The target is threonylcarbamoyl-AMP synthase from Pseudomonadota.

Target sequence: MLVTCEISAIAEQAKQGKVIAYPTEAVFGLGCLPDNKQALQRLLDIKQRPIEKGLILIAANFEQVRPYLAPNIQPTTEQMTPNNITWVFPVADNVSPLLRGRFDSIAIRISKHPLVQALCNSLDSPLTSTSANITGESPCYSAQAVVEQFQDQPLAPDAVLDGPTSGQLNPTEIRDAISGKTLRHS

Starting minibinder sequence: MKLTKKEREKLLIFLFEEYGFDEEEDADFYEALMVIKEYGLEANEETANELKKEYKEWKKENQ

Structure prediction before any mutation:
């Protein structure tokens, strides 16, 4: 497992179709490039979860996620603003089941975390996002915790961006993008 | 919409055993909401919490 604070080194791992861990607002996230089906499958195997589950997209800006959303979406200013809200949008028809699951929607978040911004801008792409832990285990709050959780496992993330979370204690708010209704409060 | 007792039991097993929904992870919670919607229930935090409570009681009775 490569551990580094260098954005370019972590971005290069993702460009090679590898699975990376990175800090987010609350916990370390696990991700890969969303268009790489082999990377998506490897991510699910590392998580030890059934492959039919959908994933969240985390991004630096709304334009990075627009290709994954149904056509003709007119986002509000709030939906385009980096924040701590996960928005549920209608999904584009051609999005892989490994990313969308079996649903007609997709969840996205435009993150204000500086390291997520730097990663996604370096990649010019969103990342898939799920917690960087084995399903059923505790979340990781540091690069060291990620290393420790996966060091005795047959599969592990290929790289970890060493940097702090933003220290947020609660999960994100989840909102329906079309109706604006809150589905889960922060 | 009302589910039969058997349909509701299937939903509980599907959410909490097959999907492993027992997480505060955003992706898992989002997926649980979408499954709840498929069963015709209102897909929100209140419904998800009610179902989790029902599953815990069901599990105690069916060890």
């Amino acid at each position: 497992m490569l551990v580094t604070c260098e954005i370019s080194a972590i971005a290069e791992q993702a460009k090679q179709g590898k699975v990376i861990a990175y800090p987010t607002e609350a916990v370390f996230g696990l991700g890969c490039l969303p268009d790489n089906k082999q990377a998506l499958q490897r991510l699910l195997d590392i998580k030890q979860r059934p492959i039919e589950k959908g994933l969240i997209l985390i991004a630096a800006n709304f334009e990075q996620v627009r290709p994954y959303l149904a056509p003709n979406i007119q986002p509000t200013t709030e939906q385009m603003t980096p924040n701590n809200i996960t928005w549920v949008f209608p999904v584009a028809d051609n999005v892989s089941p490994l990313l969308r699951g079996r649903f007609d929607s997709i969840a996205i978040r435009i993150s204000k975390h500086p390291l997520v911004q730097a990663l996604c801008n370096s990649l010019d792409s969103p990342l898939t996002s799920t917690s960087a832990n084995i399903t059923g285990e505790s979340p990781c709050y540091s690069a060291q915790a990620v290393v420790e959780q996966f060091q005795d496992q047959p599969l592990a993330p290929d790289a970890v961006l060493d940097g702090p979370t933003s220290g947020q204690l609660n999960p994100t708010e989840i909102r329906d993008a079309i109706s604006g209704k809150t589905l889960r409060h922060s | 919409m009302k589910l039969t007792k058997k349909e509701r039991e299937k939903l509980l097993i599907f959410l909490f055993e097959e999907y492993g929904f027992d997480e505060e992870e955003d992706a898992d919670f989002y997926e649980a909401l979408m499954v709840i919607k498929e069963y015709g229930l209102e897909a929100n935090e209140e419904t998800a919490n009610e179902l989790k409570k029902e599953y815990k009681e069901w599990k105690k009775e069916n060890q």

All structures here are computed, so every effect on binding is a prediction rather than a measurement.

## D28W+E38Y

Binder D28 forms salt bridges with target R49 and K53, while E38 pairs with target R102 and rests against F103. What happens when both acids become aromatic?

The mutant ranks worse than the starting design, which remains the parent. No reliable pose emerges, but neither ring carries a charge to pair with those basic residues.

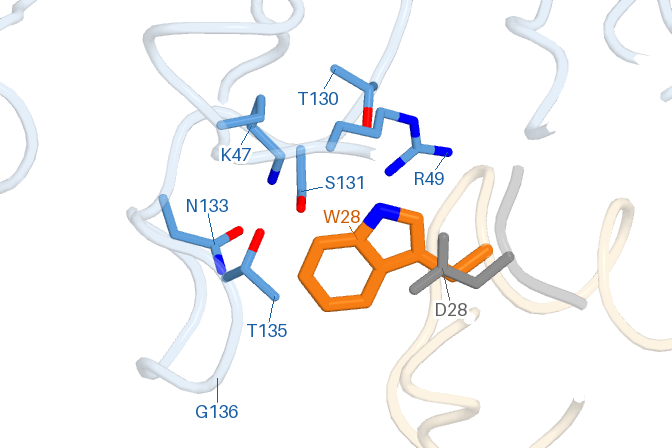
D28W near target K47, R49, T130 and S131, with the old side chain gray, the new one orange and target residues blue. Dashes in these pictures mark polar contacts in a single prediction; only those that persist from model to model count as bonds in the text.

## Y19K+Y30P

Binder Y19 hydrogen-bonds to target K53 and R102, and Y30 lies against target V88, I106 and A107 while bonding to S105. How do lysine and proline compare?

They are predicted to impair binding, and the binder's placement becomes uncertain. Proline removes the aromatic ring and may distort helix 2, though Y19K could contribute too.

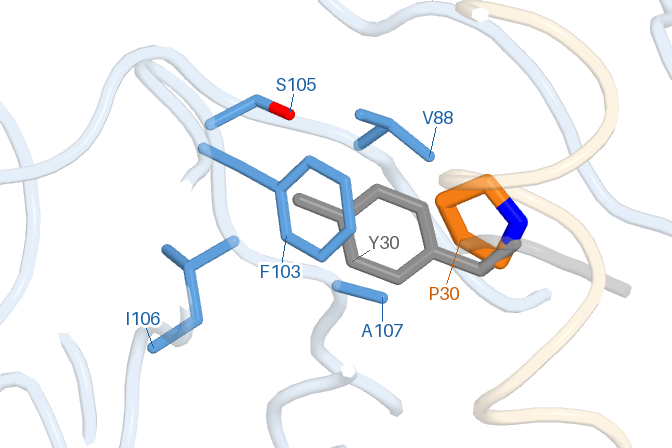
Y30P beside target V88, F103, S105, I106 and A107.

## E24K+D26W

Binder E24 only grazes target P171, whereas D26 hydrogen-bonds to target T172 and pairs with R184. What follows from reversing one charge and trading the other for bulk?

The modelled interaction gets weaker. There is no dependable pose to inspect, but losing the R184 salt bridge is a plausible cost.

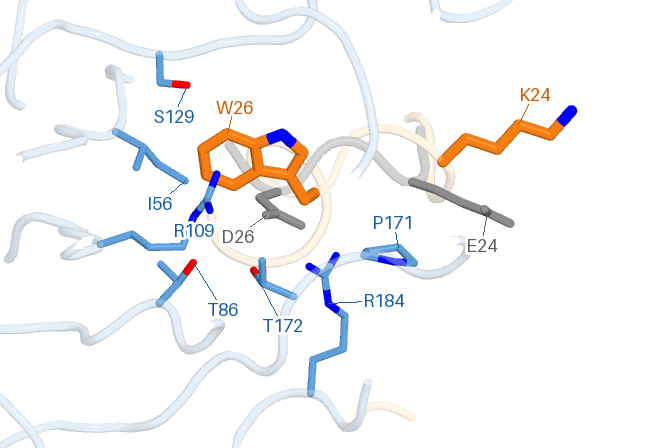
E24K+D26W with target R109, P171, T172 and R184.

## A27L+E31D

Binder A27 touches target I56, and E31 lies against target K53, G54 and F103, bonding to the G54 backbone. What if the first grows and the second shortens?

The ranking is about the same, so the parent stays. L27 adds contacts with target R49, L55 and T130, and D31 leaves G54 but pairs with R49. These gains may be offset by the lost G54 bond and by binder E25 losing its salt bridge to target K47.

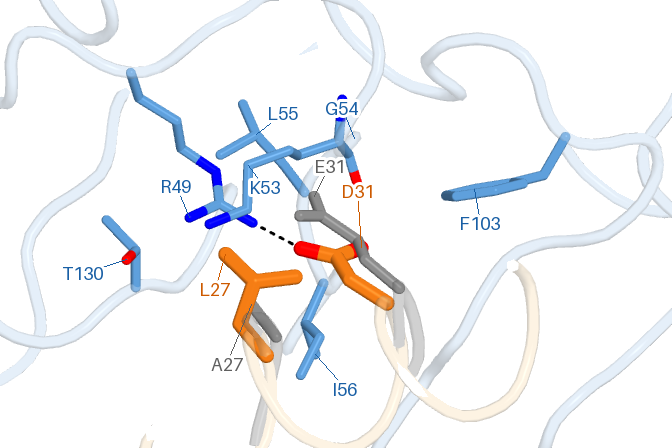
A27L+E31D among target R49, K53, G54, I56 and F103.

## E25D+E31F

Binder loop residue E25 pairs with target K47 and hydrogen-bonds to T130 and S131, while E31 meets target K53, G54 and F103. How does a shorter acid fare alongside a phenyl ring?

The modelled interaction gets much stronger, and this mutant becomes the parent. D25 keeps the old contacts and adds a salt bridge to target R49. F31 rests against target E52, K53 and F103. The shorter acid probably fits its basic neighbours better, and the ring may suit F103 and the nonpolar stems of E52 and K53. Neither mutation can be credited alone.

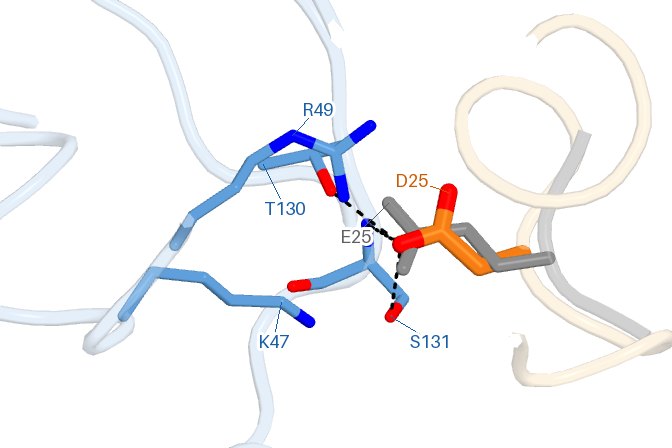
E25D with target K47, R49, T130 and S131.

## F14Y+E38R

Binder F14 leans on target R102, which is also the salt-bridge partner of E38. What do a hydroxyl and a positive charge do here?

By the model, this mutant is less likely to bind. Both new residues hydrogen-bond to R102, but R38 puts like charges together, probably turning attraction into repulsion.

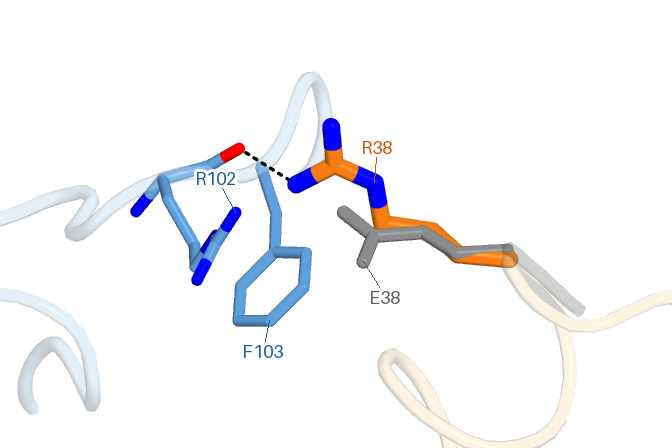
E38R next to target R102 and F103.

## D25N+E38D

Binder D25 bridges target K47 and R49, and E38 reaches target R102. What comes of neutralizing one acid and shortening the other?

The mutant ranks far worse and has no trustworthy pose. Asparagine cannot form salt bridges, and aspartate may fall short of R102, so either could be responsible.

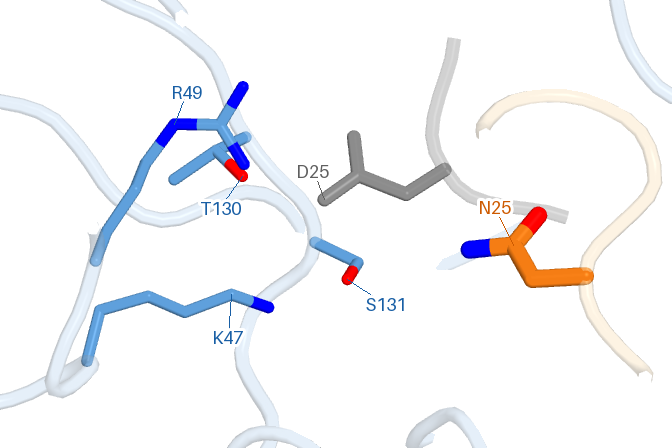
D25N laid onto the parent's pose, with target K47, R49, T130 and S131.

## E24G+D26S

In this parent, E24 touches target P139, and D26 pairs with target R109 and R184 while bonding to T172. How do smaller, neutral residues perform?

Predicted binding weakens. G24 merely brushes target P171, and S26 makes just a hydrogen bond to R184, probably a poor substitute for an acid between arginines.

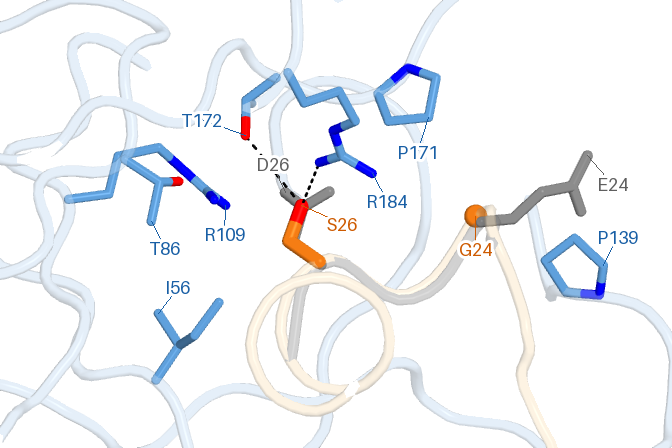
E24G+D26S near target R109, P139, P171, T172 and R184.

## M34L+E42A

Binder M34 contacts target V88 and F103, while E42 hardly reaches target K181. Does substituting leucine and alanine matter?

The pair is predicted to impair binding severely. L34 keeps F103 but loses V88, A42 has no lasting contact, and binder Y30 and V35 lose touch with F103. Branched leucine may fit this nonpolar cluster less well than flexible methionine, although its effect is not isolated.

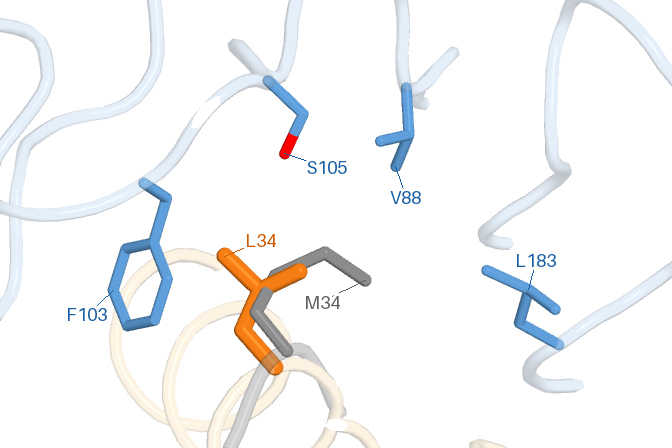
M34L with target V88, F103, S105 and L183.

## Y19H+F29L

Binder Y19 lies along target P50, E52 and K53, and F29 covers target I174 and R184. What happens when both shrink?

This mutant ranks worse. H19 retains its partners, while L29 exchanges I174 for target P171. Less nonpolar coverage may matter, but contacts are both gained and lost elsewhere, leaving the cause unclear.

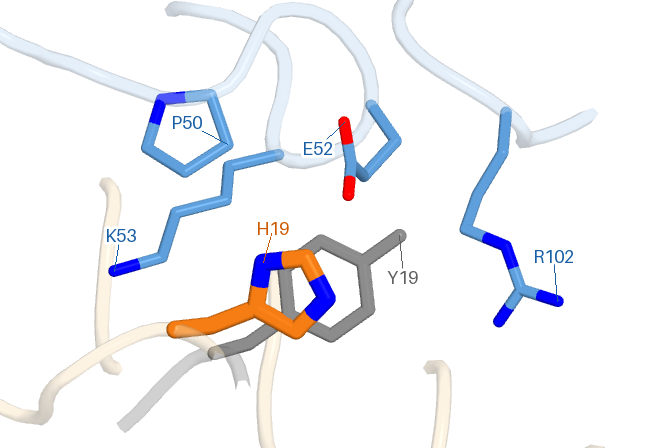
Y19H beside target P50, E52, K53 and R102.

## D28L+E38N

Binder D28 pairs with target R49 and K53, and E38 with target R102. How does this surface respond to a leucine and an amide?

The modelled interaction gets much weaker. L28 still touches R49 and N38 touches target F103, but the salt bridges at both positions vanish. This suggests that the basic surface needs opposite charge as well as contact.

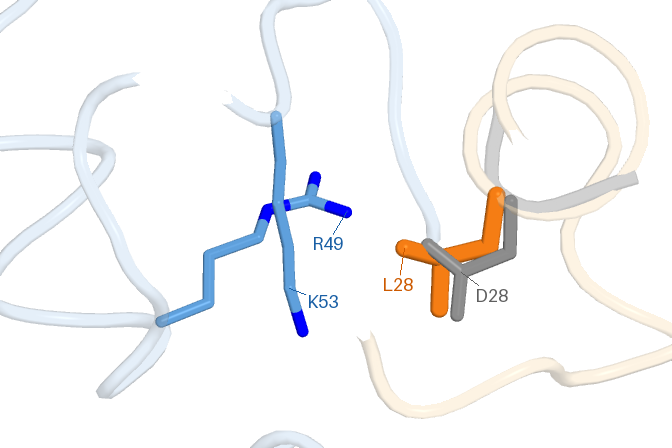
D28L with target R49 and K53.

## D25L+F31Y

Binder D25 engages target K47, R49, T130 and S131, while F31 meets target E52, K53 and F103. What if the acid turns nonpolar and the ring gains a hydroxyl?

The model makes binding far less likely. L25 touches only S131, and Y31 loses E52. Dismantling the polar network at position 25 is a likely cause, though the hydroxyl may add to it.

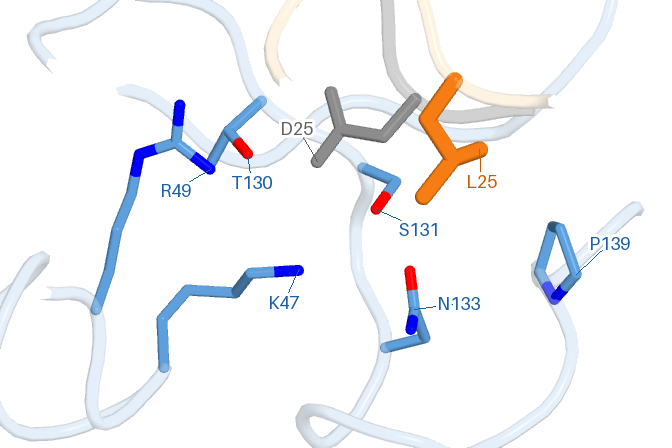
D25L among target K47, R49, T130 and S131.

## Y19L+D25G

Binder Y19 rests on target P50, E52 and K53, and D25 bonds to target K47, R49, T130 and S131. Where do leucine and glycine leave the design?

It ranks worse than the parent. L19 offers just a backbone hydrogen bond to K53, and G25 only skims target R184. Both the lost ring packing and the missing acid probably count.

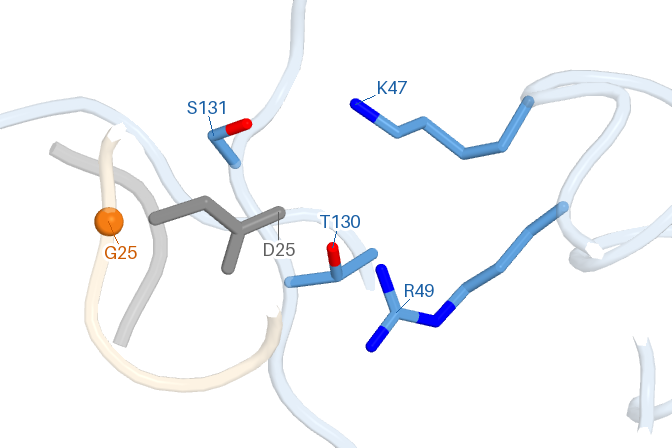
D25G near target K47, R49, T130 and S131.

## Y30Q+L33M

Binder Y30 nestles among target V88, F103, I106 and A107 and bonds to S105, while L33 touches target I174 and L183. What do more flexible side chains bring?

Predicted binding falls sharply. Q30 keeps only A107 and M33 only L183. Glutamine is polar like the tyrosine hydroxyl, but probably cannot fill the space the ring leaves.

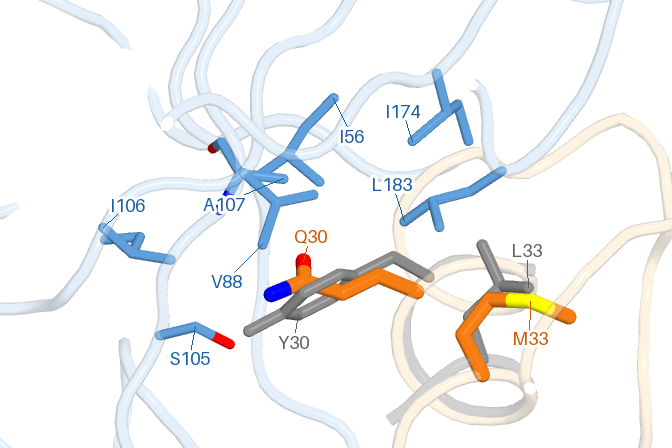
Y30Q+L33M with target V88, S105, I106, A107, I174 and L183.

## E24N+F29W

Binder E24 sits against target P139, and F29 against target I174 and R184. How do an amide and a larger ring fare?

They are predicted to improve binding, and this mutant becomes the parent. N24 keeps P139, W29 keeps R184 but not I174, and binder D22 gains a hydrogen bond to target N133. Tryptophan often stacks well on arginine, and asparagine may settle the loop, but the contacts do not decide between these explanations.

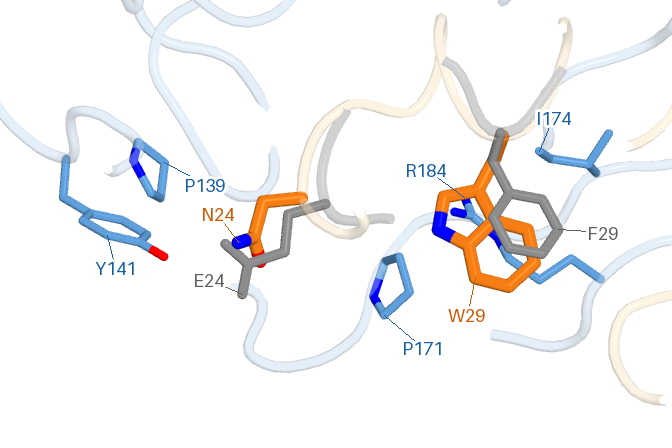
E24N+F29W with target P139, Y141, P171, I174 and R184.

## F31D+L33M

Binder F31 contacts target E52, K53 and F103, and L33 contacts target I174 and L183. What results from putting an acid and a methionine there?

The mutant ranks far worse, even though D31 forms salt bridges with target K53 and R102. D31 loses E52, and M33 trades L183 for target V88. The new charge pairs apparently cannot repay the altered packing at these positions.

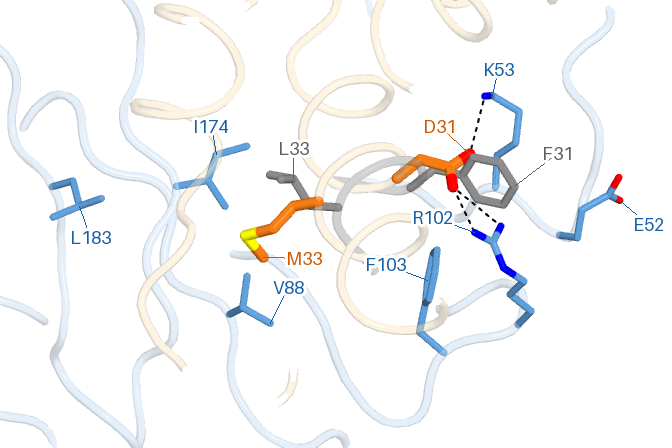
F31D+L33M among target E52, K53, V88, R102, F103, I174 and L183.

## What the target wants

The best design overall carries E24N+E25D+F29W+E31F: MKLTKKEREKLLIFLFEEYGFDENDDADWYFALMVIKEYGLEANEETANELKKEYKEWKKENQ

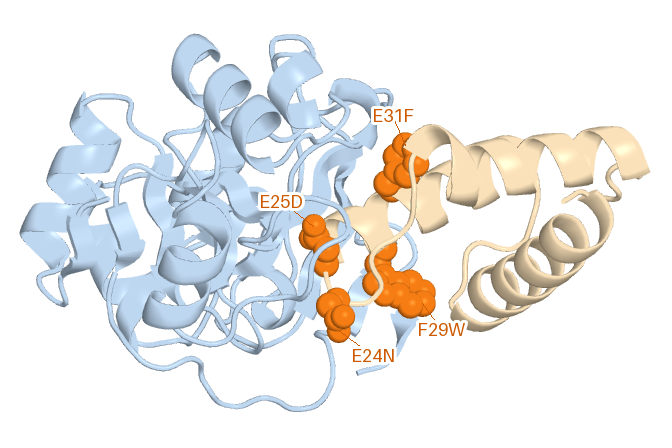
The final complex, with the target pale blue, the binder pale orange and side chains that differ from the start as orange spheres.

The predictions favor an interface carried by binder helix 2 and the loop before it, with acids facing the target's basic residues. Binder D25 pairs with target K47 and R49, D26 with R109 and R184, D28 with R49 and K53, and E38 with R102.

They also favor aromatic and nonpolar side chains beside those charges. Binder Y30, F31 and M34 gather around target F103, L33 covers target I174 and L183, W29 rests on target R184, and Y19 lies along target P50, E52 and K53. Binder position 24 accepts a neutral amide.

Because the mutations come in pairs, each single-position preference is an inference. Together, the predictions argue against removing or reversing the charges at binder positions 25, 26, 28 and 38, giving up the aromatic rings, putting proline in helix 2, or replacing M34 with leucine. At position 31 they favor a ring even where an acid can form salt bridges.